# A minibinder and its variants against ribosomal protein uL23

## The starting design

The starting design was a helical minibinder of 90 residues directed at the large ribosomal subunit protein uL23 of Nitrosococcus oceani.

Target sequence: MNEERLTKVILAPVISEKSTLVGEKHNQVIFKILSDADKREVKQAVELLFDVKVTKVHTALVKGKRKRSGRYIGRRSNWKKAYVALQEGYEIDFASVE

Starting binder sequence: SVARRIVALAEAMIRFVERTLGDPSRAERLRRQLERFRRGEVSPTRYLAKLGFLLFMLPKERPEYRDFARQFVRIARRLGLDAIADTMEQ

Backbone model:
């Protein structure tokens, strides 16, 4: 897998009270990812960026919010998120060493 | 150079974590990551992505945040990381 591609797959962490609860309960982290990224790319990207082992990836398309432009009702672009389960003993601290 | 801009941004963010947020242990861990980048052990793209995730965790109401974000976006676009840069601008 191309390292350059892998560093582009993960766009941002998803930070909310819900994502915090998921992390505590299931050792999962949630990311916003490229819409064309698949589970294998997400697994490899997270493992590369954060030096962790990933046991499972689940992706979901998030429907963009409705927006109004004059009389037309448009829709913001859909985006994709990934629920990434970490192997026991691994965690992601965005400020930690590797 | 891009590398010098990355180092300057990282150093500013680390000082902010240490002095403004009062978290010297986290700042120490961040310095070890920066030293690995300086030694060429981490690519510019990989290291910048890590800095972006740190930036998402910083308090956005602080005046320093806007300057960090601006610098991050400029560097990210120079490295061809437009999707990450767009996300930061949202």
């Amino acid at each position: 897998m191309n390292e350059e591609r892998l560093t582009k797959v993960i766009l941002a962490p998803v930070i909310s009270e819900k994502s915090t609860l998921v992390g505590e309960k299931h050792n999962q982290v949630i990311f916003k990812i490229l819409s064309d990224a698949d589970k294998r790319e997400v697994k490899q990207a997270v493992e590369l960026l954060f030096d962790v082992k990933v046991t499972k990836v689940h992706t979901a398309l998030v429907k963009g919010k409705r927006k109004r432009s004059g009389r037309y009702i448009g829709r913001r672009s859909n985006w994709k998120k990934a629920y990434v389960a970490l192997q026991e003993g691994y965690e992601i601290d965005f400020a930690s060493v590797e | 150079s891009v590398a010098r801009r990355i180092v300057a941004l990282a150093e500013a963010m680390i000082r902010f974590v240490e002095r403004t947020l009062g978290d010297p242990s986290r700042a120490e861990r961040l310095r070890r990551q920066l030293e690995r980048f300086r030694r060429g052990e981490v690519s510019p793209t990989r290291y910048l992505a890590k800095l972006g995730f740190l930036l998402f965790m910083l308090p956005k109401e602080r005046p320093e945040y806007r300057d960090f974000a601006r610098q991050f976006v400029r560097i990210a676009r120079r490295l061809g990381l437009d999707a990450i840069a767009d996300t930061m601008e949202q």

All structures and binding outcomes described here were computed, and none was measured.

The binder's third helix supplied most of the interface. Its Phe53, Phe56 and Met57 covered a nonpolar target surface formed by Ile10, Ala12, Pro13, Ile15, Phe50 and Phe94, while its Thr45 and Arg46 met the target's Thr7, Leu48 and Asp51. From the second helix, Arg26 rested on the target's Ala95, and Arg29 formed a salt bridge with the target's Asp93. Binder residues Leu81 and Ile84 lay against target residues Lys8 and Leu11, respectively.

## V42S/F56Q

The binder's Val42 lay in a loop without lasting target contact, whereas Phe56 covered the target's Ala12 and Pro13. Set against the starting design, the V42S/F56Q mutant was predicted to be an equivalent binder and was not kept.

Ser42 stayed clear of the target, and Gln56 reached the same partners as the ring had. This suggested that the contact did not strictly require an aromatic side chain.

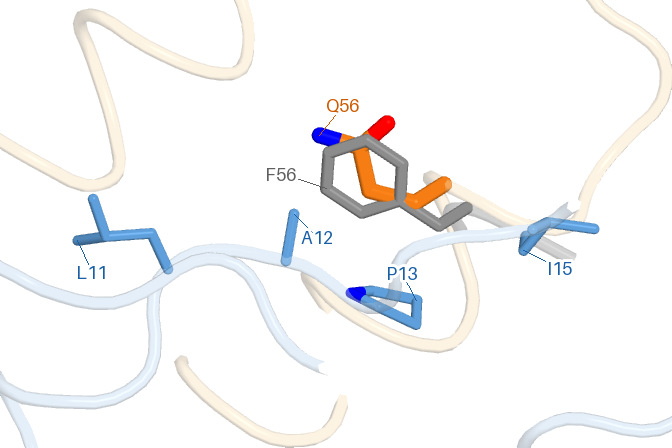
F56Q beside target Leu11, Ala12, Pro13 and Ile15, with the old side chain gray, the new one orange and target residues blue. In every panel, a dashed line is a polar contact in that particular model; the description keeps to bonds found in a majority of the models.

## T45S/F56Q

Here F56Q was paired with a replacement of the binder's Thr45, which leaned on the target's Thr7. The pair did not appreciably change predicted binding, so the starting design remained in place.

Ser45 still met Thr7, while Gln56 retained only the target's Pro13. The threonine methyl group appeared dispensable in this setting.

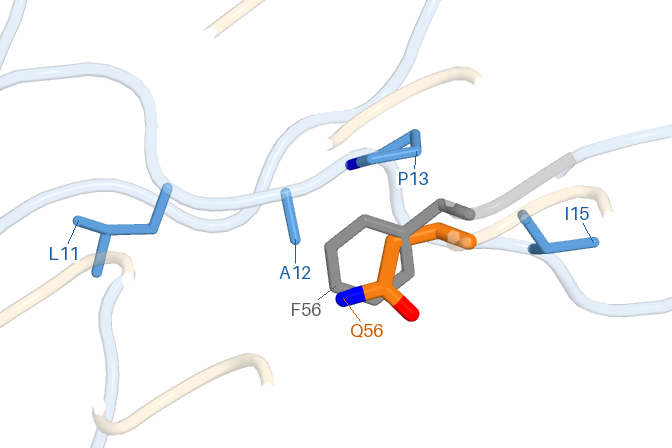
F56Q with target Leu11, Ala12, Pro13 and Ile15.

## Q33Y/L54A

Gln33, in the binder's second helix, had no persistent target partner, and Leu54, in the third, only grazed the target's Phe94 and Ala95. When modeled, Q33Y/L54A appeared to enhance binding greatly, and it became the best design so far.

Tyr33 lay against the target's Val97 and Glu98, and the backbone of Ala54 hydrogen-bonded to that of the target's Phe94. The binder's Arg29 gained a hydrogen bond to target Ser96, and its Lys50 reached target Leu49 and Val97, although its Thr45 drew back from Thr7. A smaller residue at 54 may have let the target's C-terminal tail settle closer, but the effects of the two replacements could not be separated.

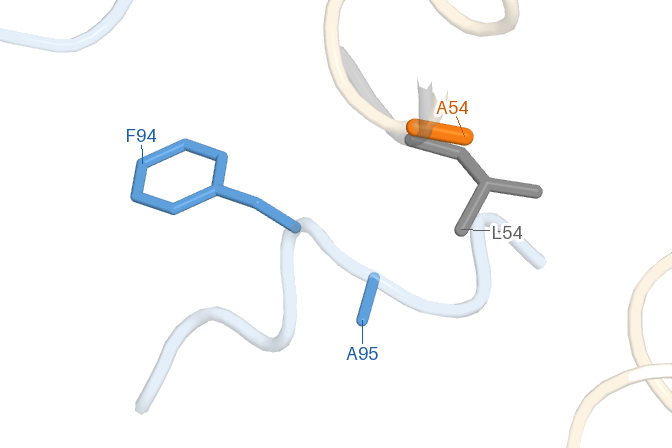
L54A with target Phe94 and Ala95.

## R26F/R29V

Both of these binder arginines faced the target's tail, Arg26 resting on Ala95 and Arg29 hydrogen-bonding to Ser96. The R26F/R29V change was predicted to hurt binding severely and was dropped.

No reliable arrangement of the complex emerged, so new contacts could not be assigned. Losing long, positive side chains beside an acidic tail was a plausible cause.

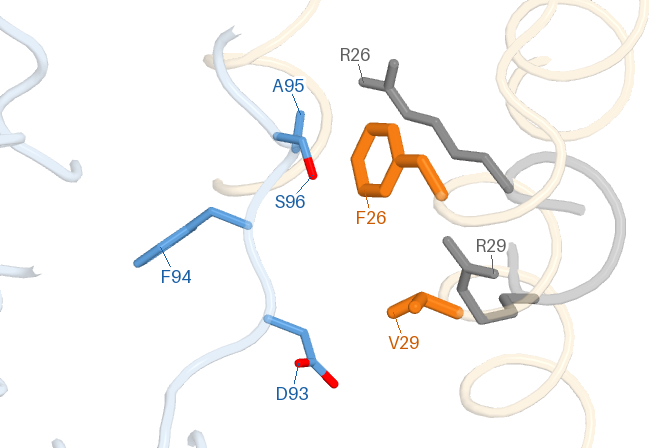
R26F and R29V with target Asp93, Phe94, Ala95 and Ser96.

## Y33A/T45S

The binder's Tyr33 lay on the target's Val97 and Glu98, while Thr45 now just brushed the target's Thr7. In the predictions, Y33A/T45S performed better than the best design so far and took its place.

Ala33 and Ser45 made only glancing contact with those same partners, so the contacts did not explain the gain. The tyrosine ring was evidently unnecessary, and a small residue may have left the tail more room.

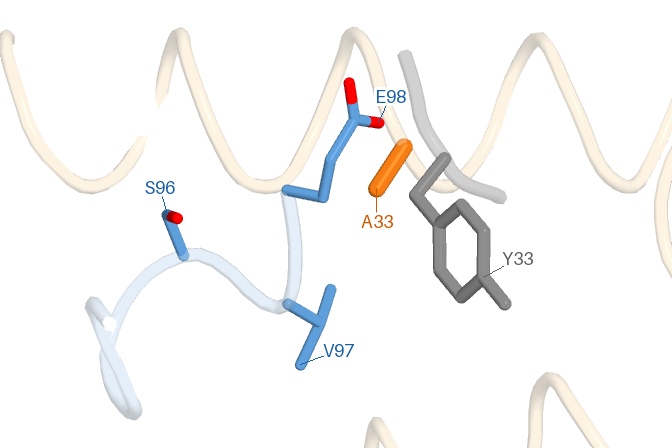
Y33A with target Ser96, Val97 and Glu98.

## R46E/I84L

The binder's Arg46 formed a salt bridge with target Asp51 and lay on target Leu48, hydrogen-bonding to its backbone. Ile84, in the fifth helix, touched target Leu11. Compared with the best design so far, R46E/I84L was computed to be an equivalent binder and was not retained.

Glu46 exchanged the arginine's partners for the target's Thr7, and Leu84 stayed on Leu11. The binder's Ser45 gained a hydrogen bond to Thr7, and its Ala33 and Lys50 settled against target Glu98. Either the salt bridge contributed little or these contacts compensated for it.

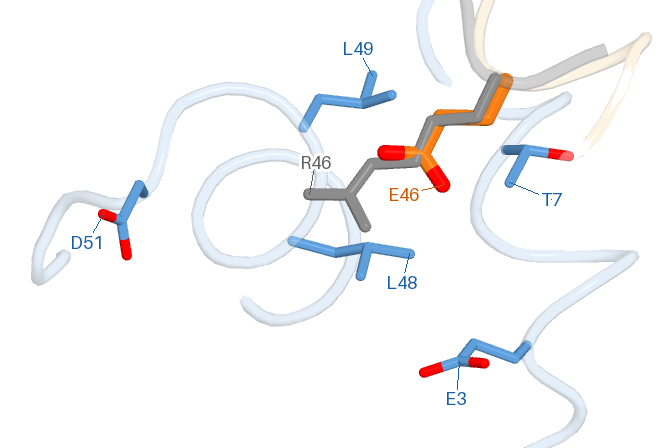
R46E with target Glu3, Thr7, Leu48, Leu49 and Asp51.

## L51R/F53L

The binder's Leu51 skimmed target Val97, whereas Phe53 sat among target Ile10, Ala12, Pro13, Phe31, Phe50 and Phe94. Replacing both made no clear difference to predicted binding, and the mutant was set aside.

Leu53 no longer reached Ile10 or Phe31, and the binder's Arg46 and Ala54 lost their hydrogen bonds to the target backbone. However, Arg51 and Lys50 bonded to the backbone of target Val97 and Glu98, respectively. Extra anchoring of the tail may have offset a less completely filled pocket.

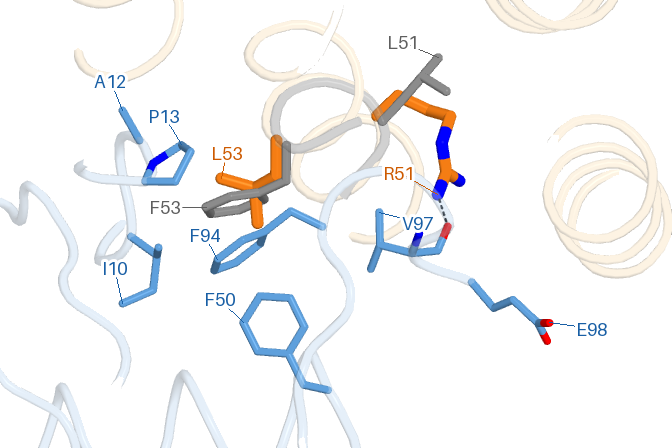
L51R and F53L with target Ile10, Ala12, Pro13, Phe50, Phe94, Val97 and Glu98.

## A33S/Q90F

Ala33 of the binder lightly touched the target's Val97 and Glu98, and the binder's last residue, Gln90, had no stable target contact. As modeled, A33S/Q90F appeared to impair binding and was not carried forward.

Ser33 hydrogen-bonded to the Val97 backbone, Phe90 found no partner, and the binder's Lys50 no longer lay along target Leu49. The new bond may not have repaid the cost of taking a hydroxyl out of water, though an unpartnered phenyl ring could also have been responsible.

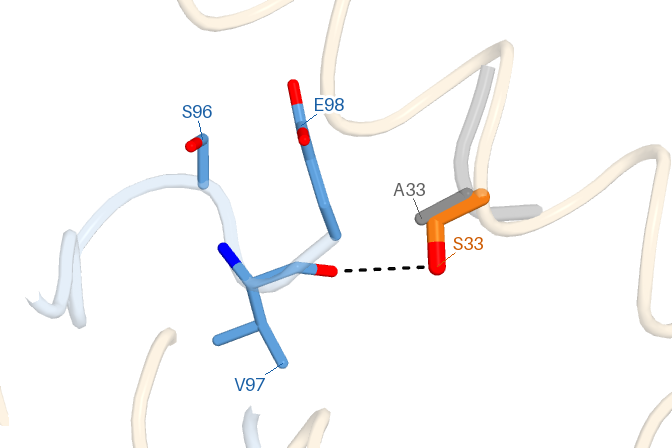
A33S with target Ser96, Val97 and Glu98.

## K50Q/F53L

The binder's Lys50 spanned target Leu49 and Val97 and hydrogen-bonded to the Leu49 backbone, while Phe53 occupied the nonpolar pocket. The K50Q/F53L change hurt predicted binding and was discarded.

Gln50 preserved the hydrogen bond and the Val97 contact but not the packing against Leu49. Leu53 missed target Pro13 and Phe31, and the binder's Ala54 lost its backbone bond. Reduced packing at both positions, with no new bonds to the tail, was a likely explanation.

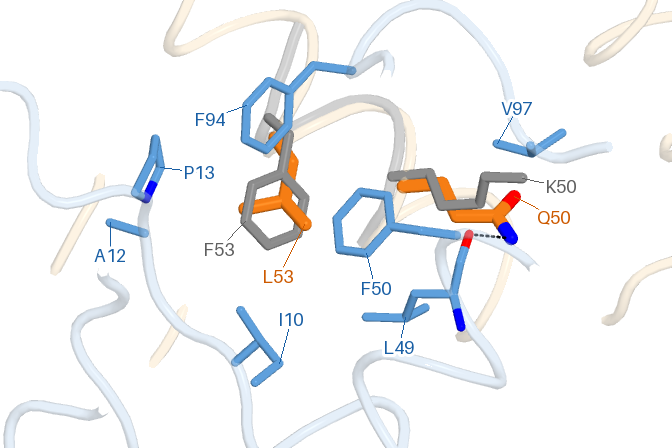
K50Q and F53L with target Ile10, Ala12, Pro13, Leu49, Phe50, Phe94 and Val97.

## R26L/I84L

Binder residues Arg26 and Ile84 rested on target Ala95 and Leu11, respectively. Against the target, R26L/I84L was predicted to perform far worse than the best design so far, which therefore stood.

Both leucines kept those partners, but the binder's Leu30 parted from target Ser96, and its Phe53 from target Phe31. Because I84L had been tolerated alongside R46E, suspicion fell on the loss of Arg26, whose charge may help position the acidic tail. That agreed with R26F/R29V, although position 26 was never changed alone.

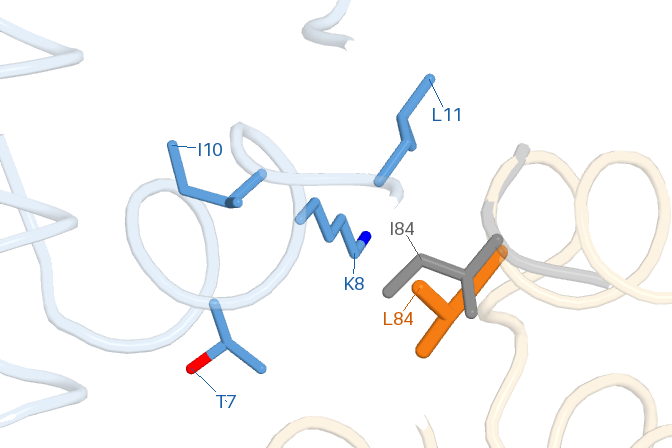
I84L with target Thr7, Lys8, Ile10 and Leu11.

## K50L/F53Y

This mutant altered the binder's Lys50, between target Leu49 and Val97, and its Phe53, whose pocket included target Phe31. Relative to the best design so far, K50L/F53Y was a weaker predicted binder and was not adopted.

Leu50 lay on target Leu49 and Phe50 but gave up Val97 and the hydrogen bond. Tyr53 bonded to the backbone of target Ile10 and reached Leu49, yet lost Phe31. The binder's Arg46 shifted toward Leu49, and the Ala54 backbone bond disappeared. Accommodating the hydroxyl, losing the lysine's reach, or both may have disturbed the fit.

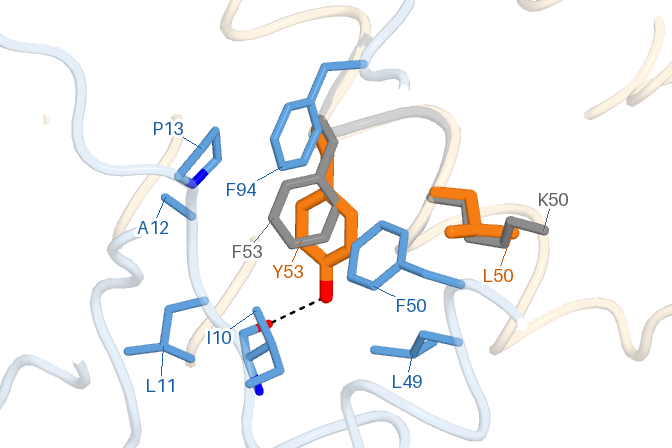
K50L and F53Y with target Ile10, Leu11, Ala12, Pro13, Leu49, Phe50 and Phe94.

## K50Y/Q90M

Next, tyrosine replaced the binder's Lys50 beside target Leu49 and Val97, and methionine replaced the unengaged Gln90. Together they sharply reduced predicted binding, and neither was kept.

The binder could not be placed on the target with any certainty. Since position 90 had lacked a partner, the likelier difficulty was a rigid ring where a flexible, charged chain had fitted.

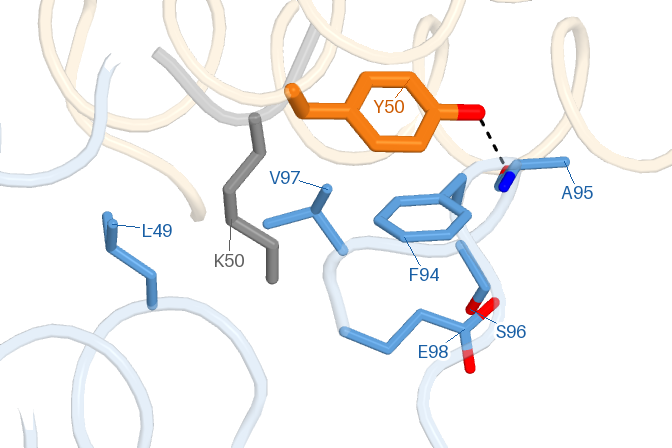
K50Y with target Leu49 and the stretch from Phe94 to Glu98.

## K50E/F56D

Acidic residues replaced the binder's Lys50, which bonded to target Leu49, and Phe56, which covered target Ala12 and Pro13. In the model, K50E/F56D appeared to impair binding greatly and was rejected.

The bound geometry was again uncertain. Glu50 may have repelled the target's acidic C-terminus, while Asp56 would have brought a charge against a nonpolar surface.

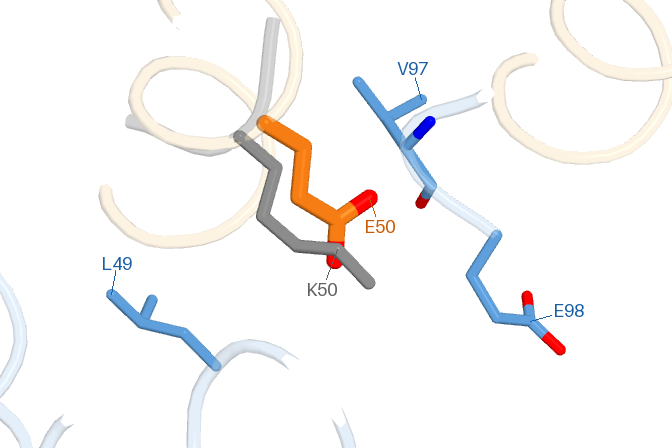
K50E, laid onto the earlier design's pose, with target Leu49, Val97 and Glu98.

## R36K/A83V

Arg36, in the binder's second helix, made marginal contact with target Glu98, and Ala83, in the fifth, sat on target Leu11. The R36K/A83V change was computed to hurt binding and was left behind.

Lys36 formed a salt bridge with Glu98, and Val83 reached target Leu34 as well as Leu11. These apparent gains left the decline unexplained.

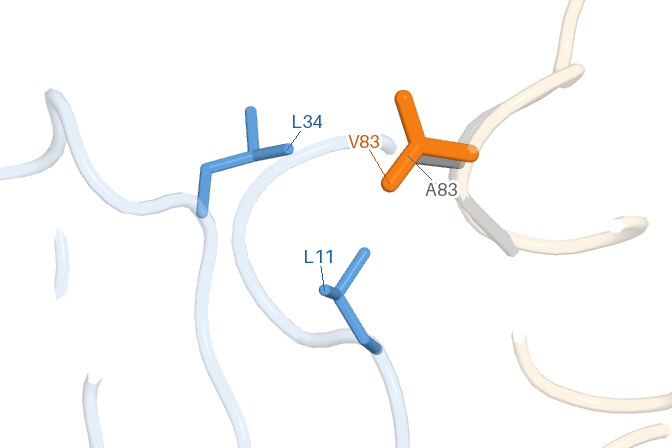
A83V with target Leu11 and Leu34.

## F53L/Q71M

The binder's Phe53 filled the pocket around target Phe50 and Phe94, while Gln71, in the fourth helix, had no regular target contact. F53L/Q71M performed worse in the predictions than the best design so far and was not retained.

Met71 remained unengaged. Leu53 lost target Pro13 and Phe31, the Ala54 backbone bond vanished, and the binder's Arg29 and Leu30 rearranged along the tail. With the other replacement outside the interface, an underfilled pocket was the simplest inference.

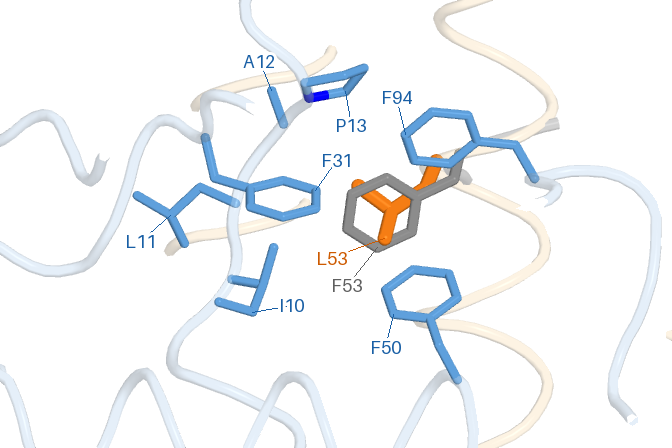
F53L with target Ile10, Leu11, Ala12, Pro13, Phe31, Phe50 and Phe94.

## R46M/F56Y

The binder's Arg46 engaged target Leu48 and Asp51, and its Phe56 lay over target Ala12 and Pro13. Set against the best design so far, R46M/F56Y was predicted to be a stronger binder and was carried forward.

Met46 gave up the salt bridge and nestled among target Glu3, Thr7, Leu48 and Leu49. Tyr56 preserved the ring's contacts, and the binder's Thr87 reached target Lys32. A flexible, nonpolar chain may have suited the two leucines better than arginine did, although the tyrosine could also have contributed.

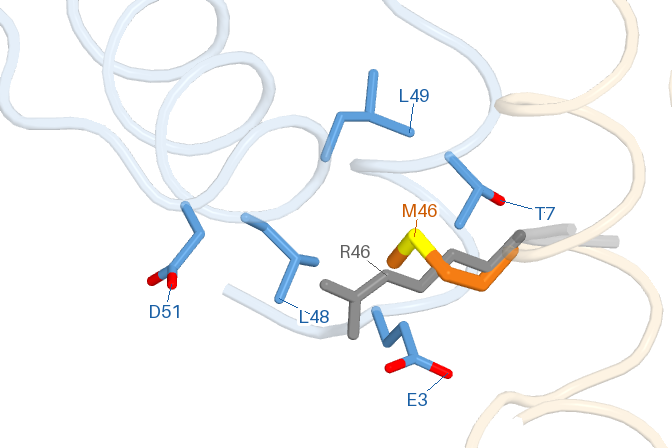
R46M with target Glu3, Thr7, Leu48, Leu49 and Asp51.

## The final design: Q33A/T45S/R46M/L54A/F56Y

That last mutant was the best design overall. It was predicted to bind far better than the starting design, and its interface was modeled with confidence.

Final binder sequence: SVARRIVALAEAMIRFVERTLGDPSRAERLRRALERFRRGEVSPSMYLAKLGFALYMLPKERPEYRDFARQFVRIARRLGLDAIADTMEQ

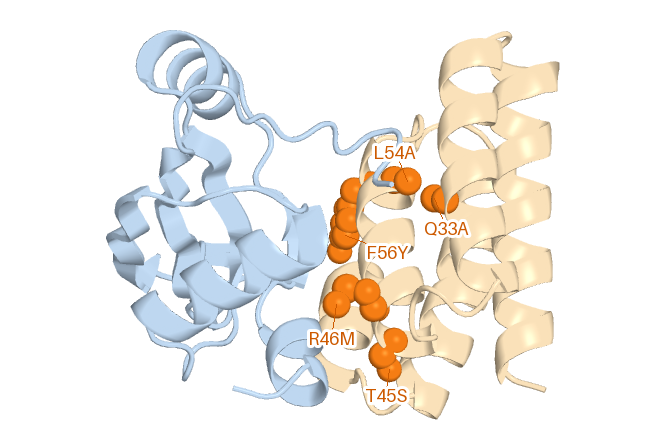
The final complex, with the target pale blue, the binder pale orange and side chains that differ from the start as orange spheres.

## What the target asked of a binder

The predictions favored a nonpolar center on the binder's third helix, with phenylalanine at 53 filling the pocket and Met57, which was never varied, beside it. Methionine at 46 and tyrosine at 56 were favored as a pair, though glutamine was tolerated at 56. The salt bridge to the target's Asp51 was expendable.

Along the target's tail, from Asp93 to Glu98, the predictions favored small binder residues surrounded by long, positive ones. In the final model, Ala54 bonded backbone to backbone with target Phe94, and Ala33 lay against target Glu98. The binder's Arg26 and Arg29 held the beginning of the tail, while its Arg32, Arg36 and Lys50 converged on Glu98.

The predictions argued against nonpolar replacements for the binder's Arg26 and Arg29, and against giving up Lys50, especially for an aromatic or acidic residue. Mutants with leucine or tyrosine at 53 at best broke even, and an added hydrogen bond or salt bridge did not guarantee better predicted binding. Because replacements always came in pairs, these preferences at individual positions remained inferences.